# Reading substitutions in a minibinder against a bacterial DUF4160 protein

The starting design was a 94-residue helical minibinder that rested its fourth and fifth helices against a bacterial DUF4160 domain-containing protein. All structures and binding changes described here came from computation, with nothing measured at the bench.

Target sequence: MPTALRIGAYRFYFYSHDCGEPRHMHVDRENRSAKFWLDPDVSLAENHGYSRQELRTIERIIRDHRERLCNEWDAFCRGDTGTS

Starting binder: SASKLFKLLKEIEKDKDLKKKFDKIISKAKKGEKESTNFVNAFINLAIQMEKGDDSKTEKAMNKLVTALNDIADEDEKFDDLAVFMISFIGPNQ

Modelled complex:
């Protein structure tokens, strides 16, 4: 399970077996988790324990780092830069 | 080390809007307002744990700081930009 980015106490990651899905990120903090789609715009897919306000903060963070998160996804899932 | 937090403060000073909001939080904390006091205490503790190099306590302090920033933004959306900036700046560890 690659960790794409850590911001503050938030851990953003995706599962390698999810490369066939549209680009997305899971985000964990403490015992909470959520899934956000990255395309065509950042949007909540699933939520397990985050409040609406914390989801707004997470969404803003994802939007601010969207290019990097998409690049991490593409680098791993597309694998055309030497991944065998 | 806490050098990343000092760099964060320098970046906030470069942005007049972020600086104004940061100073307002400090002012509210001096008046004893709970959410602002929680933020100041969490920020100081994070700095202390980073200087000590205690990874476990640093992570715990980061969680408290994130909680404090989210609480401030929940009270007043004008602080959303500051909260996101601070959380994002301290984000990628090293």
């Amino acid at each position: 399970m690659p960790t794409a980015l850590r911001i503050g106490a938030y851990r953003f990651y995706f599962y390698s077996h999810d490369c066939g899905e549209p680009r997305h990120m899971h985000v964990d903090r403490e015992n909470r988790s959520a899934k956000f789609w990255l395309d065509p715009d950042v949007s909540l897919a699933e939520n397990h324990g985050y409040s609406r306000q914390e989801l707004r903060t997470i969404e803003r963070i994802i939007r601010d780092h969207r290019e990097r998160l998409c690049n991490e996804w593409d680098a791993f899932c597309r694998g055309d830069t030497g991944t065998s | 080390s806490a050098s990343k937090l000092f760099k964060l403060l320098k970046e906030i000073e470069k942005d007049k809007d972020l600086k104004k909001k940061f100073d307002k939080i400090i002012s509210k904390a001096k008046k004893g307002e709970k959410e602002s006091t929680n933020f100041v205490n969490a920020f100081i503790n994070l700095a202390i744990q980073m200087e000590k190099g205690d990874d476990s306590k640093t992570e715990k302090a980061m969680n408290k700081l994130v909680t404090a920033l989210n609480d401030i933004a929940d009270e007043d959306e004008k602080f959303d930009d500051l909260a996101v900036f601070m959380i994002s700046f301290i984000g990628p560890n090293q």

On binder helix 4, Asn63, Val66 and Thr67 gathered around the target's Arg29, a strand residue, while Asn70 hydrogen-bonded to its Tyr10, Gln53 and Thr57. On binder helix 5, Asp80 and Asp81 formed salt bridges with Arg56 and Arg60 of a target helix, and the binder's Ile87 lay against target Tyr10 and Ile61. Each candidate was built from the best design so far, the incumbent, and compared with it.

## 1. Positions 74 and 77

Threonine in place of Asp74, with aspartate in place of Glu77, left predicted binding about the same. Position 74 loosened against target Gln53, position 77 stopped grazing target Arg56, and the binder's Asp80 lost its salt bridge. These contacts apparently mattered little here, and the incumbent stayed.

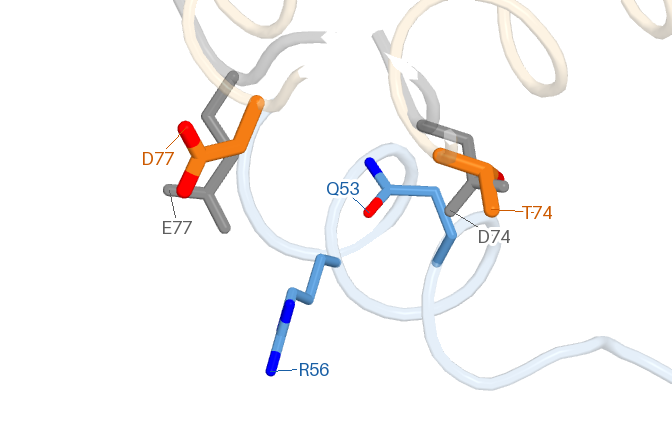
Threonine at 74 and aspartate at 77 near target Gln53 and Arg56, with old side chains gray, new ones orange and target residues blue. Each close-up shows one of several predicted models, with close polar atoms joined by dashes; the text goes by what most predictions agree on, which may be fewer bonds.

## 2. Positions 91 and 93

Threonine in place of Gly91 and leucine in place of Asn93 made no clear difference to the model. In the binder's terminal loop, Thr91 met target Ile7 and hydrogen-bonded to the backbone of target Gly8, while Leu93 found no lasting partner. The added contacts brought no net benefit, and neither substitution was kept.

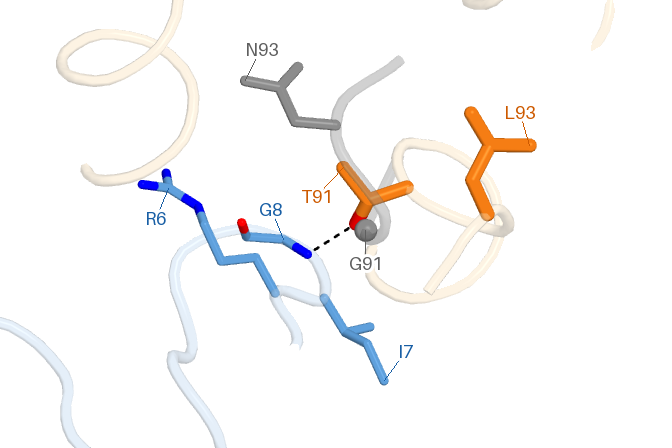
Threonine at 91 and leucine at 93 with target Arg6, Ile7 and Gly8.

## 3. Position 73

Leucine in place of Ala73 was predicted to bind worse. The alanine, on helix 4, had only brushed target Gln53, and with leucine the model could not place the binder reliably. There may have been too little room for a branched side chain.

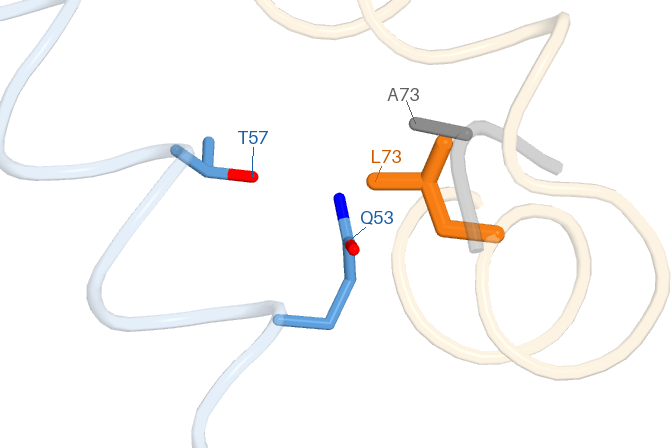
Leucine at 73 with target Gln53 and Thr57.

## 4. Positions 37 and 88

Valine in place of Thr37, together with aspartate in place of Ser88, was computed to be favorable. Position 37, on helix 3, had no stable target contact either way. On helix 5, Ser88 had skimmed the surface, whereas Asp88 lay against target His65 and hydrogen-bonded to it, despite the like charge of target Asp64 nearby. The binder's Pro92 also settled onto target Arg6. Both substitutions entered the incumbent, though this candidate alone could not divide the credit.

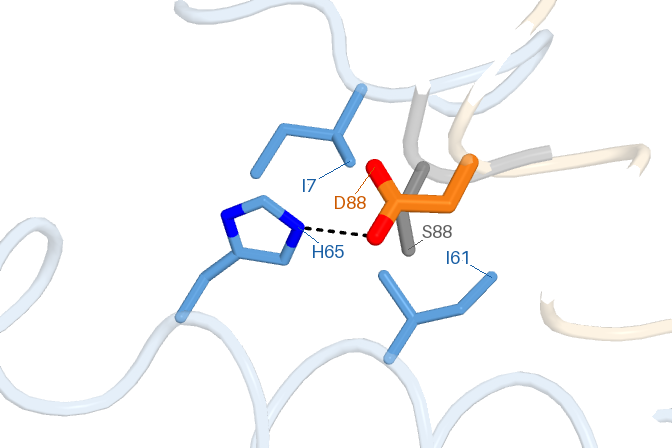
Aspartate at 88 with target Ile7, Ile61 and His65.

## 5. Positions 88 and 92

With threonine in place of Asp88 and isoleucine in place of Pro92, the design was less likely to bind, by the model. Thr88 lacked the hydrogen bond to target His65, and loop residue 92 moved from target Arg6 to that histidine. Either change could have been responsible.

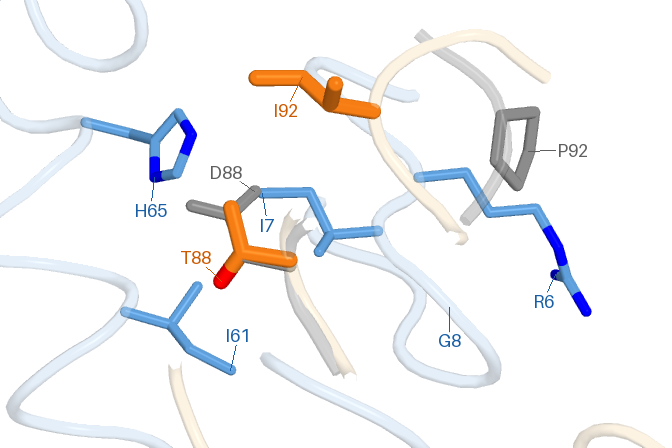
Threonine at 88 and isoleucine at 92 with target Arg6, Ile7 and His65.

## 6. Positions 66 and 87

Serine in place of Val66 plus leucine in place of Ile87 was predicted to bind far worse. Both original residues had covered target Tyr10, with the valine also touching target Arg29 and the isoleucine target Ile61. No dependable binding arrangement remained. This nonpolar patch seemed sensitive to polarity, shape or both.

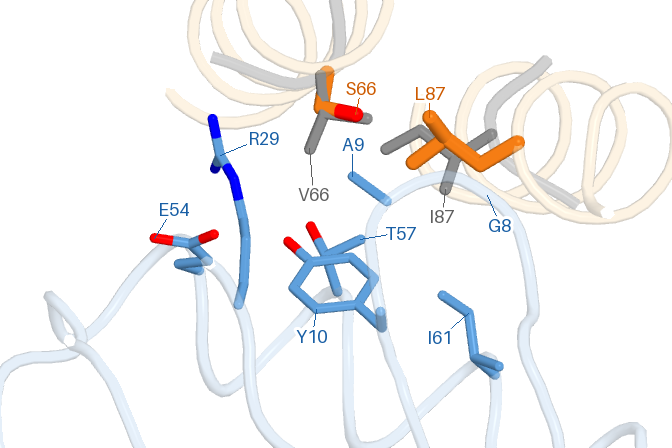
Serine at 66 and leucine at 87 with target Tyr10, Arg29 and Ile61.

## 7. Position 88

Serine in place of Asp88, on its own, was computed to be unfavorable. The hydrogen bond to target His65 disappeared, although the binder's Asn70 gained one to target Gln53. Because Val37 was still present, this comparison isolated a benefit from aspartate in this background, and Asp88 stayed.

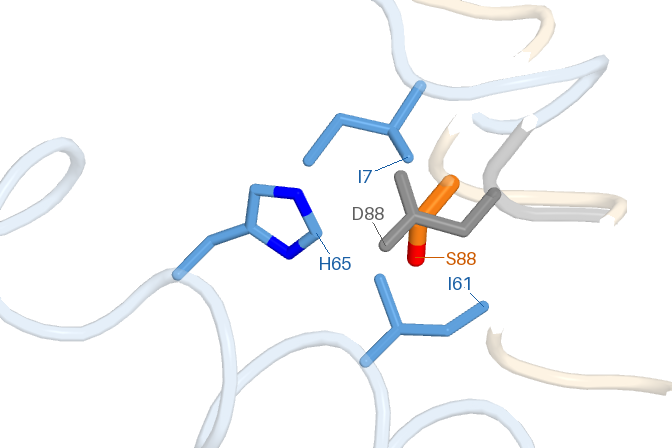
Serine at 88 with target Ile7, Ile61 and His65.

## 8. Position 80

Methionine in place of Asp80 was predicted to bind better and joined the incumbent. This helix 5 position exchanged a salt bridge to target Arg56 for packing against both Arg56 and Thr57. Arginine has a nonpolar stem beneath its charged tip, and covering it may have been worth more than an ion pair competing with water.

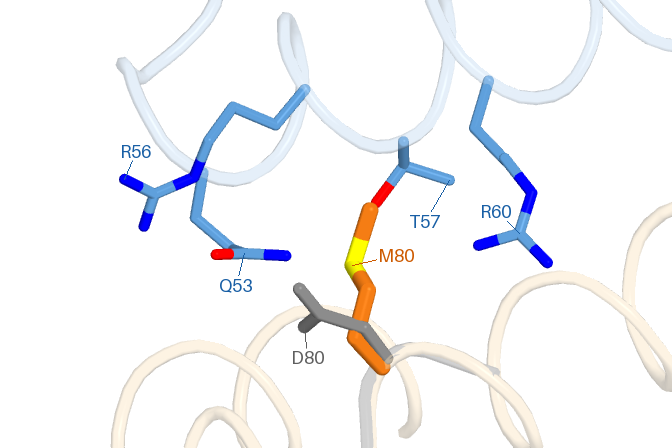
Methionine at 80 with target Gln53, Arg56, Thr57 and Arg60.

## 9. Position 80

Threonine in place of Met80 made binding less likely, by the model. The shorter residue hydrogen-bonded to target Gln53 but gave up the packing on target Arg56 and Thr57. A salt bridge from binder Glu59 to target Arg6 also went. Reach and nonpolar surface appeared to matter more here than a hydrogen bond.

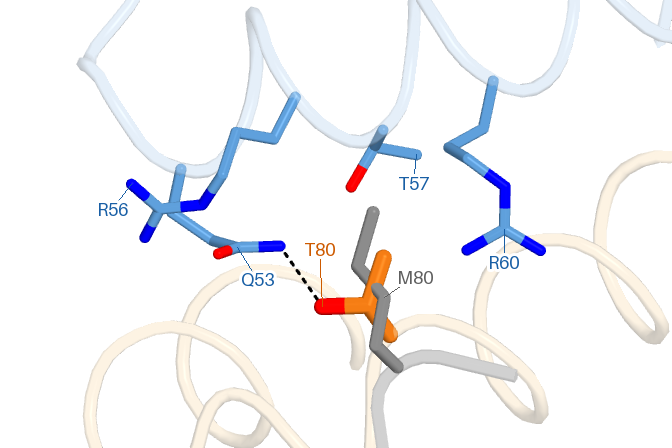
Threonine at 80 with target Gln53, Arg56, Thr57 and Arg60.

## 10. Position 63

Lysine in place of Asn63 was computed to be strongly unfavorable. The asparagine had hydrogen-bonded to target Arg29, including through the backbone, and rested against target Glu30. With lysine, the model found no convincing placement. Although the glutamate offered an opposite charge, lysine probably could not reproduce the amide's geometry and may have been repelled by the arginine.

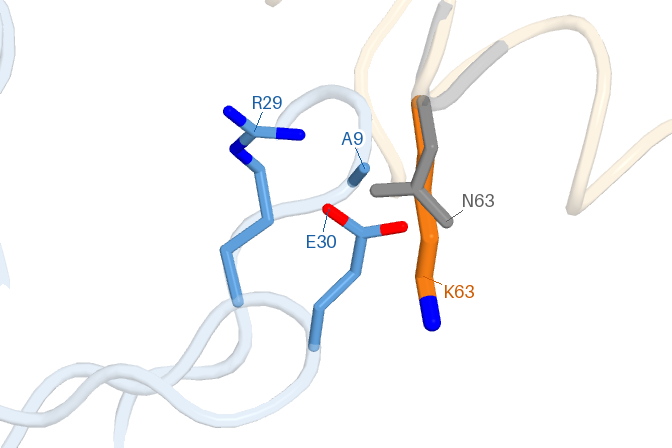
Lysine at 63, overlaid on the earlier design's pose, with target Ala9, Arg29 and Glu30.

## 11. Positions 88 and 89

Serine in place of Asp88, combined with asparagine in place of Phe89, was predicted to bind better, and this became the incumbent. Ser88 surrendered the hydrogen bond to target His65 but removed a negative charge beside target Asp64. Its helix 5 neighbor at 89 had no persistent target contact before or after.

The contacts did not explain the gain. Serine alone had been unfavorable in candidate 7, so the difference presumably involved Asn89, the Met80 background or both.

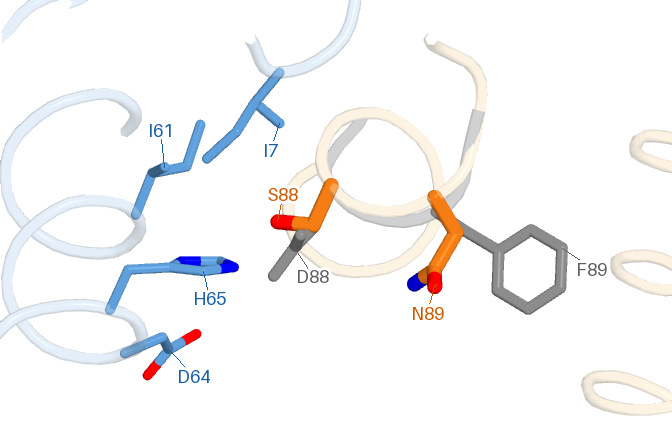
Serine at 88 and asparagine at 89 with target Ile7, Ile61, Asp64 and His65.

## 12. Positions 62 and 77

Isoleucine in place of Met62 and glutamine in place of Glu77 were computed to be roughly neutral. Position 62, on helix 4, stayed in light contact with target Ala9, while 77 traded a salt bridge with target Arg56 for a hydrogen bond to target Gln53. Binder Asp74 took over that arginine, and backbone hydrogen bonds formed to target Gly8 and Ala9, but binder Thr67 let go of target Arg29. Gains and losses may have canceled, and the incumbent stood.

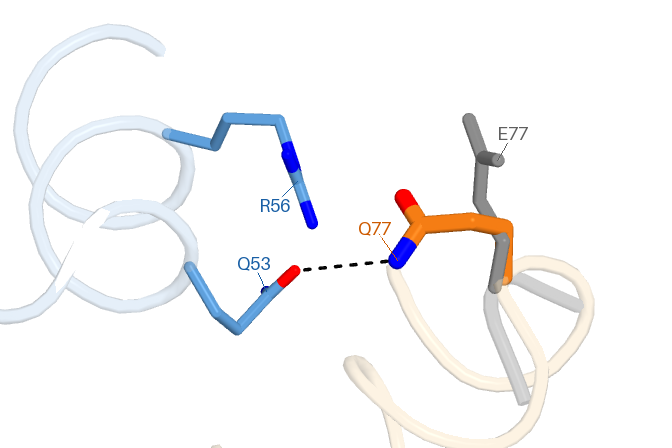
Glutamine at 77 with target Gln53 and Arg56.

## 13. Position 70

With serine in place of Asn70, predicted binding was worse. Serine kept the hydrogen bond to target Thr57 but lost the packing against target Glu54. Other contacts shifted both ways: binder Val84 gained target Ile61, for example, while binder Asn63 lost its backbone hydrogen bond to target Arg29. The longer asparagine may have helped seat the whole helix.

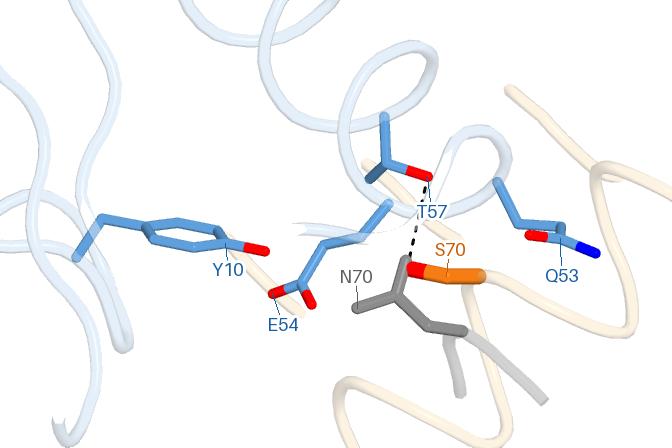
Serine at 70 with target Tyr10, Gln53, Glu54 and Thr57.

## 14. Positions 66 and 73

Phenylalanine in place of Val66 and glutamine in place of Ala73 made the design much less likely to bind, by the model. The ring lay on the target's Gly8 and Ala9 instead of its Arg29. Gln73 pressed against target Gln53 and hydrogen-bonded to target Thr57, which binder Met80 no longer covered. Crowding was a plausible cause, though neither substitution was tested alone.

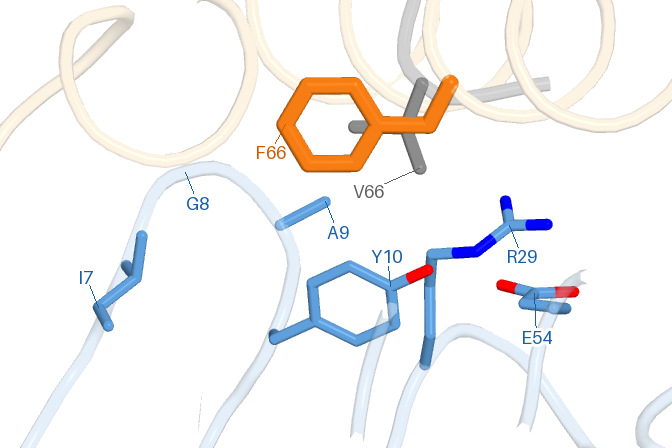
Phenylalanine at 66 with target Gly8, Ala9, Tyr10 and Arg29.

## 15. Positions 67 and 88

Tyrosine in place of both Thr67 and Ser88 was computed to be highly unfavorable. Tyr67 only grazed target Arg29, to which threonine had hydrogen-bonded, and binder Asn63 lost its backbone hydrogen bond there too. Tyr88 did gain packing against target Ile7 and His65. Disruption around the arginine was a likely explanation, but bulk at 88 could also have contributed.

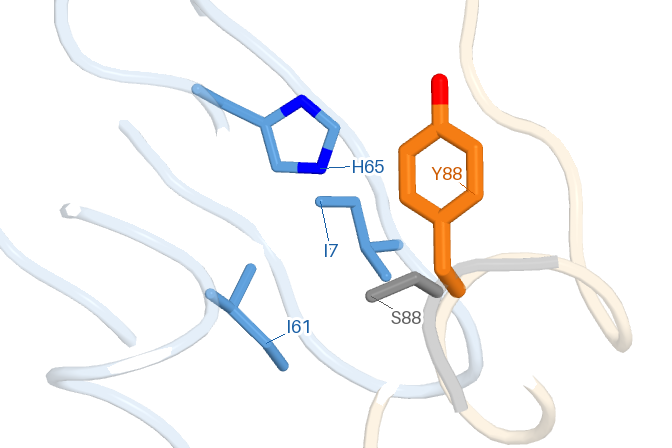
Tyrosine at 88 with target Ile7, Ile61 and His65.

## 16. Position 55

Glycine in place of Asp55 left the design about as likely to bind, by the model. Neither residue engaged the target from this part of helix 4, which probably explained the indifference. The substitution was not carried forward.

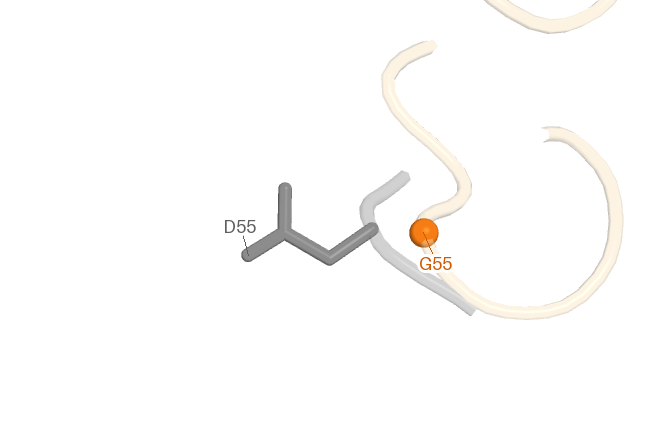
Glycine at 55, with no target residue near enough to draw.

## 17. Positions 80 and 91

Aspartate in place of Met80, with threonine in place of Gly91, was predicted to bind worse. Asp80 regained the salt bridge to target Arg56 and hydrogen-bonded to target Gln53, while Thr91 leaned on target Gly8 and binder Val84 picked up target Thr57. Given candidates 8 and 9, losing the methionine's packing was the likelier cause.

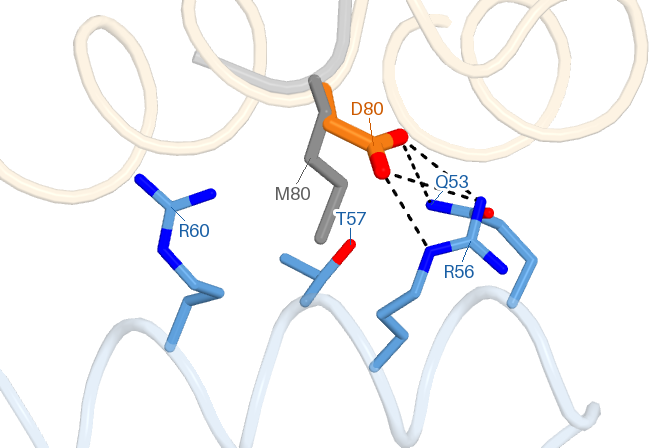
Aspartate at 80 with target Gln53, Arg56, Thr57 and Arg60.

## 18. Position 81

Alanine in place of Asp81 made predicted binding far worse. It removed the salt bridge to target Arg60, and the binder's placement became uncertain. Unlike the neighboring ion pair at position 80, this one appeared to anchor helix 5.

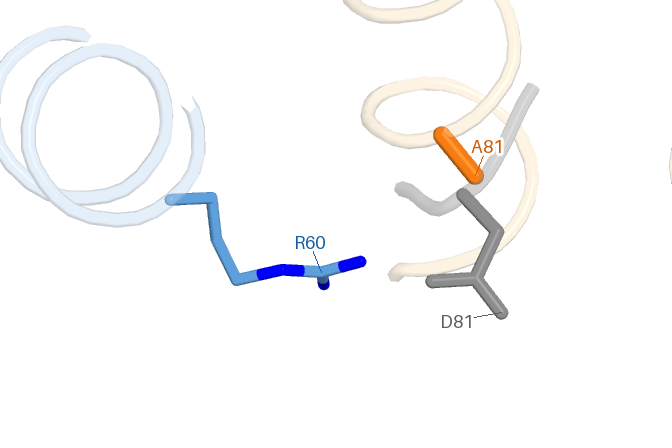
Alanine at 81, overlaid on the earlier design's pose, with target Arg60.

## The overall best and what the target favored

Candidate 11 ranked highest and was predicted to bind far better than the start. It carried valine in place of Thr37, methionine in place of Asp80 and asparagine in place of Phe89. Of these, only the methionine was tested alone or made steady contact with the target.

Final binder: SASKLFKLLKEIEKDKDLKKKFDKIISKAKKGEKESVNFVNAFINLAIQMEKGDDSKTEKAMNKLVTALNDIADEDEKFMDLAVFMISNIGPNQ

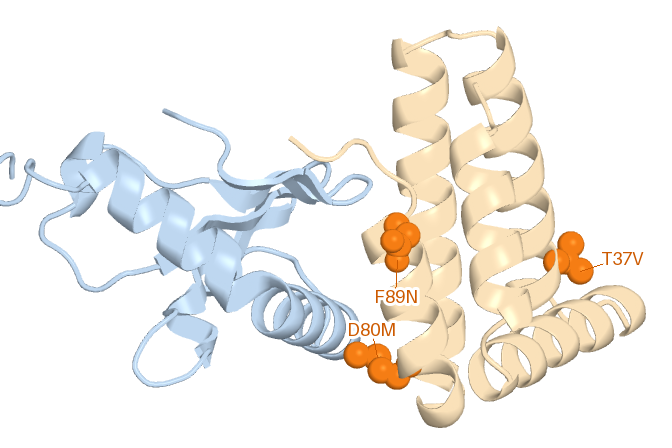
The final complex, with the target pale blue, the binder pale orange and side chains that differ from the start as orange spheres.

On binder helix 4, the predictions favored compact residues around target Arg29: asparagine at 63 and threonine at 67 for hydrogen bonds, and valine at 66 for packing. They also favored asparagine at 70, reaching target Glu54 and Thr57, and a small residue at 73. On helix 5, they favored a long nonpolar side chain at 80 across target Arg56 and Thr57, an aspartate at 81 for target Arg60, and isoleucine at 87 against target Tyr10. The evidence for 66, 67 and 87 came only from paired substitutions, and the choice between serine and aspartate at 88 depended on the accompanying changes. Binder Glu59 and Val84 also contacted the target but were never varied.

The model tolerated modest changes at binder positions 62, 74 and 77. It disfavored lysine at 63, shortening 70, short polar residues at 80, removing the charge at 81, and designs with added bulk at 66, 67 or 73.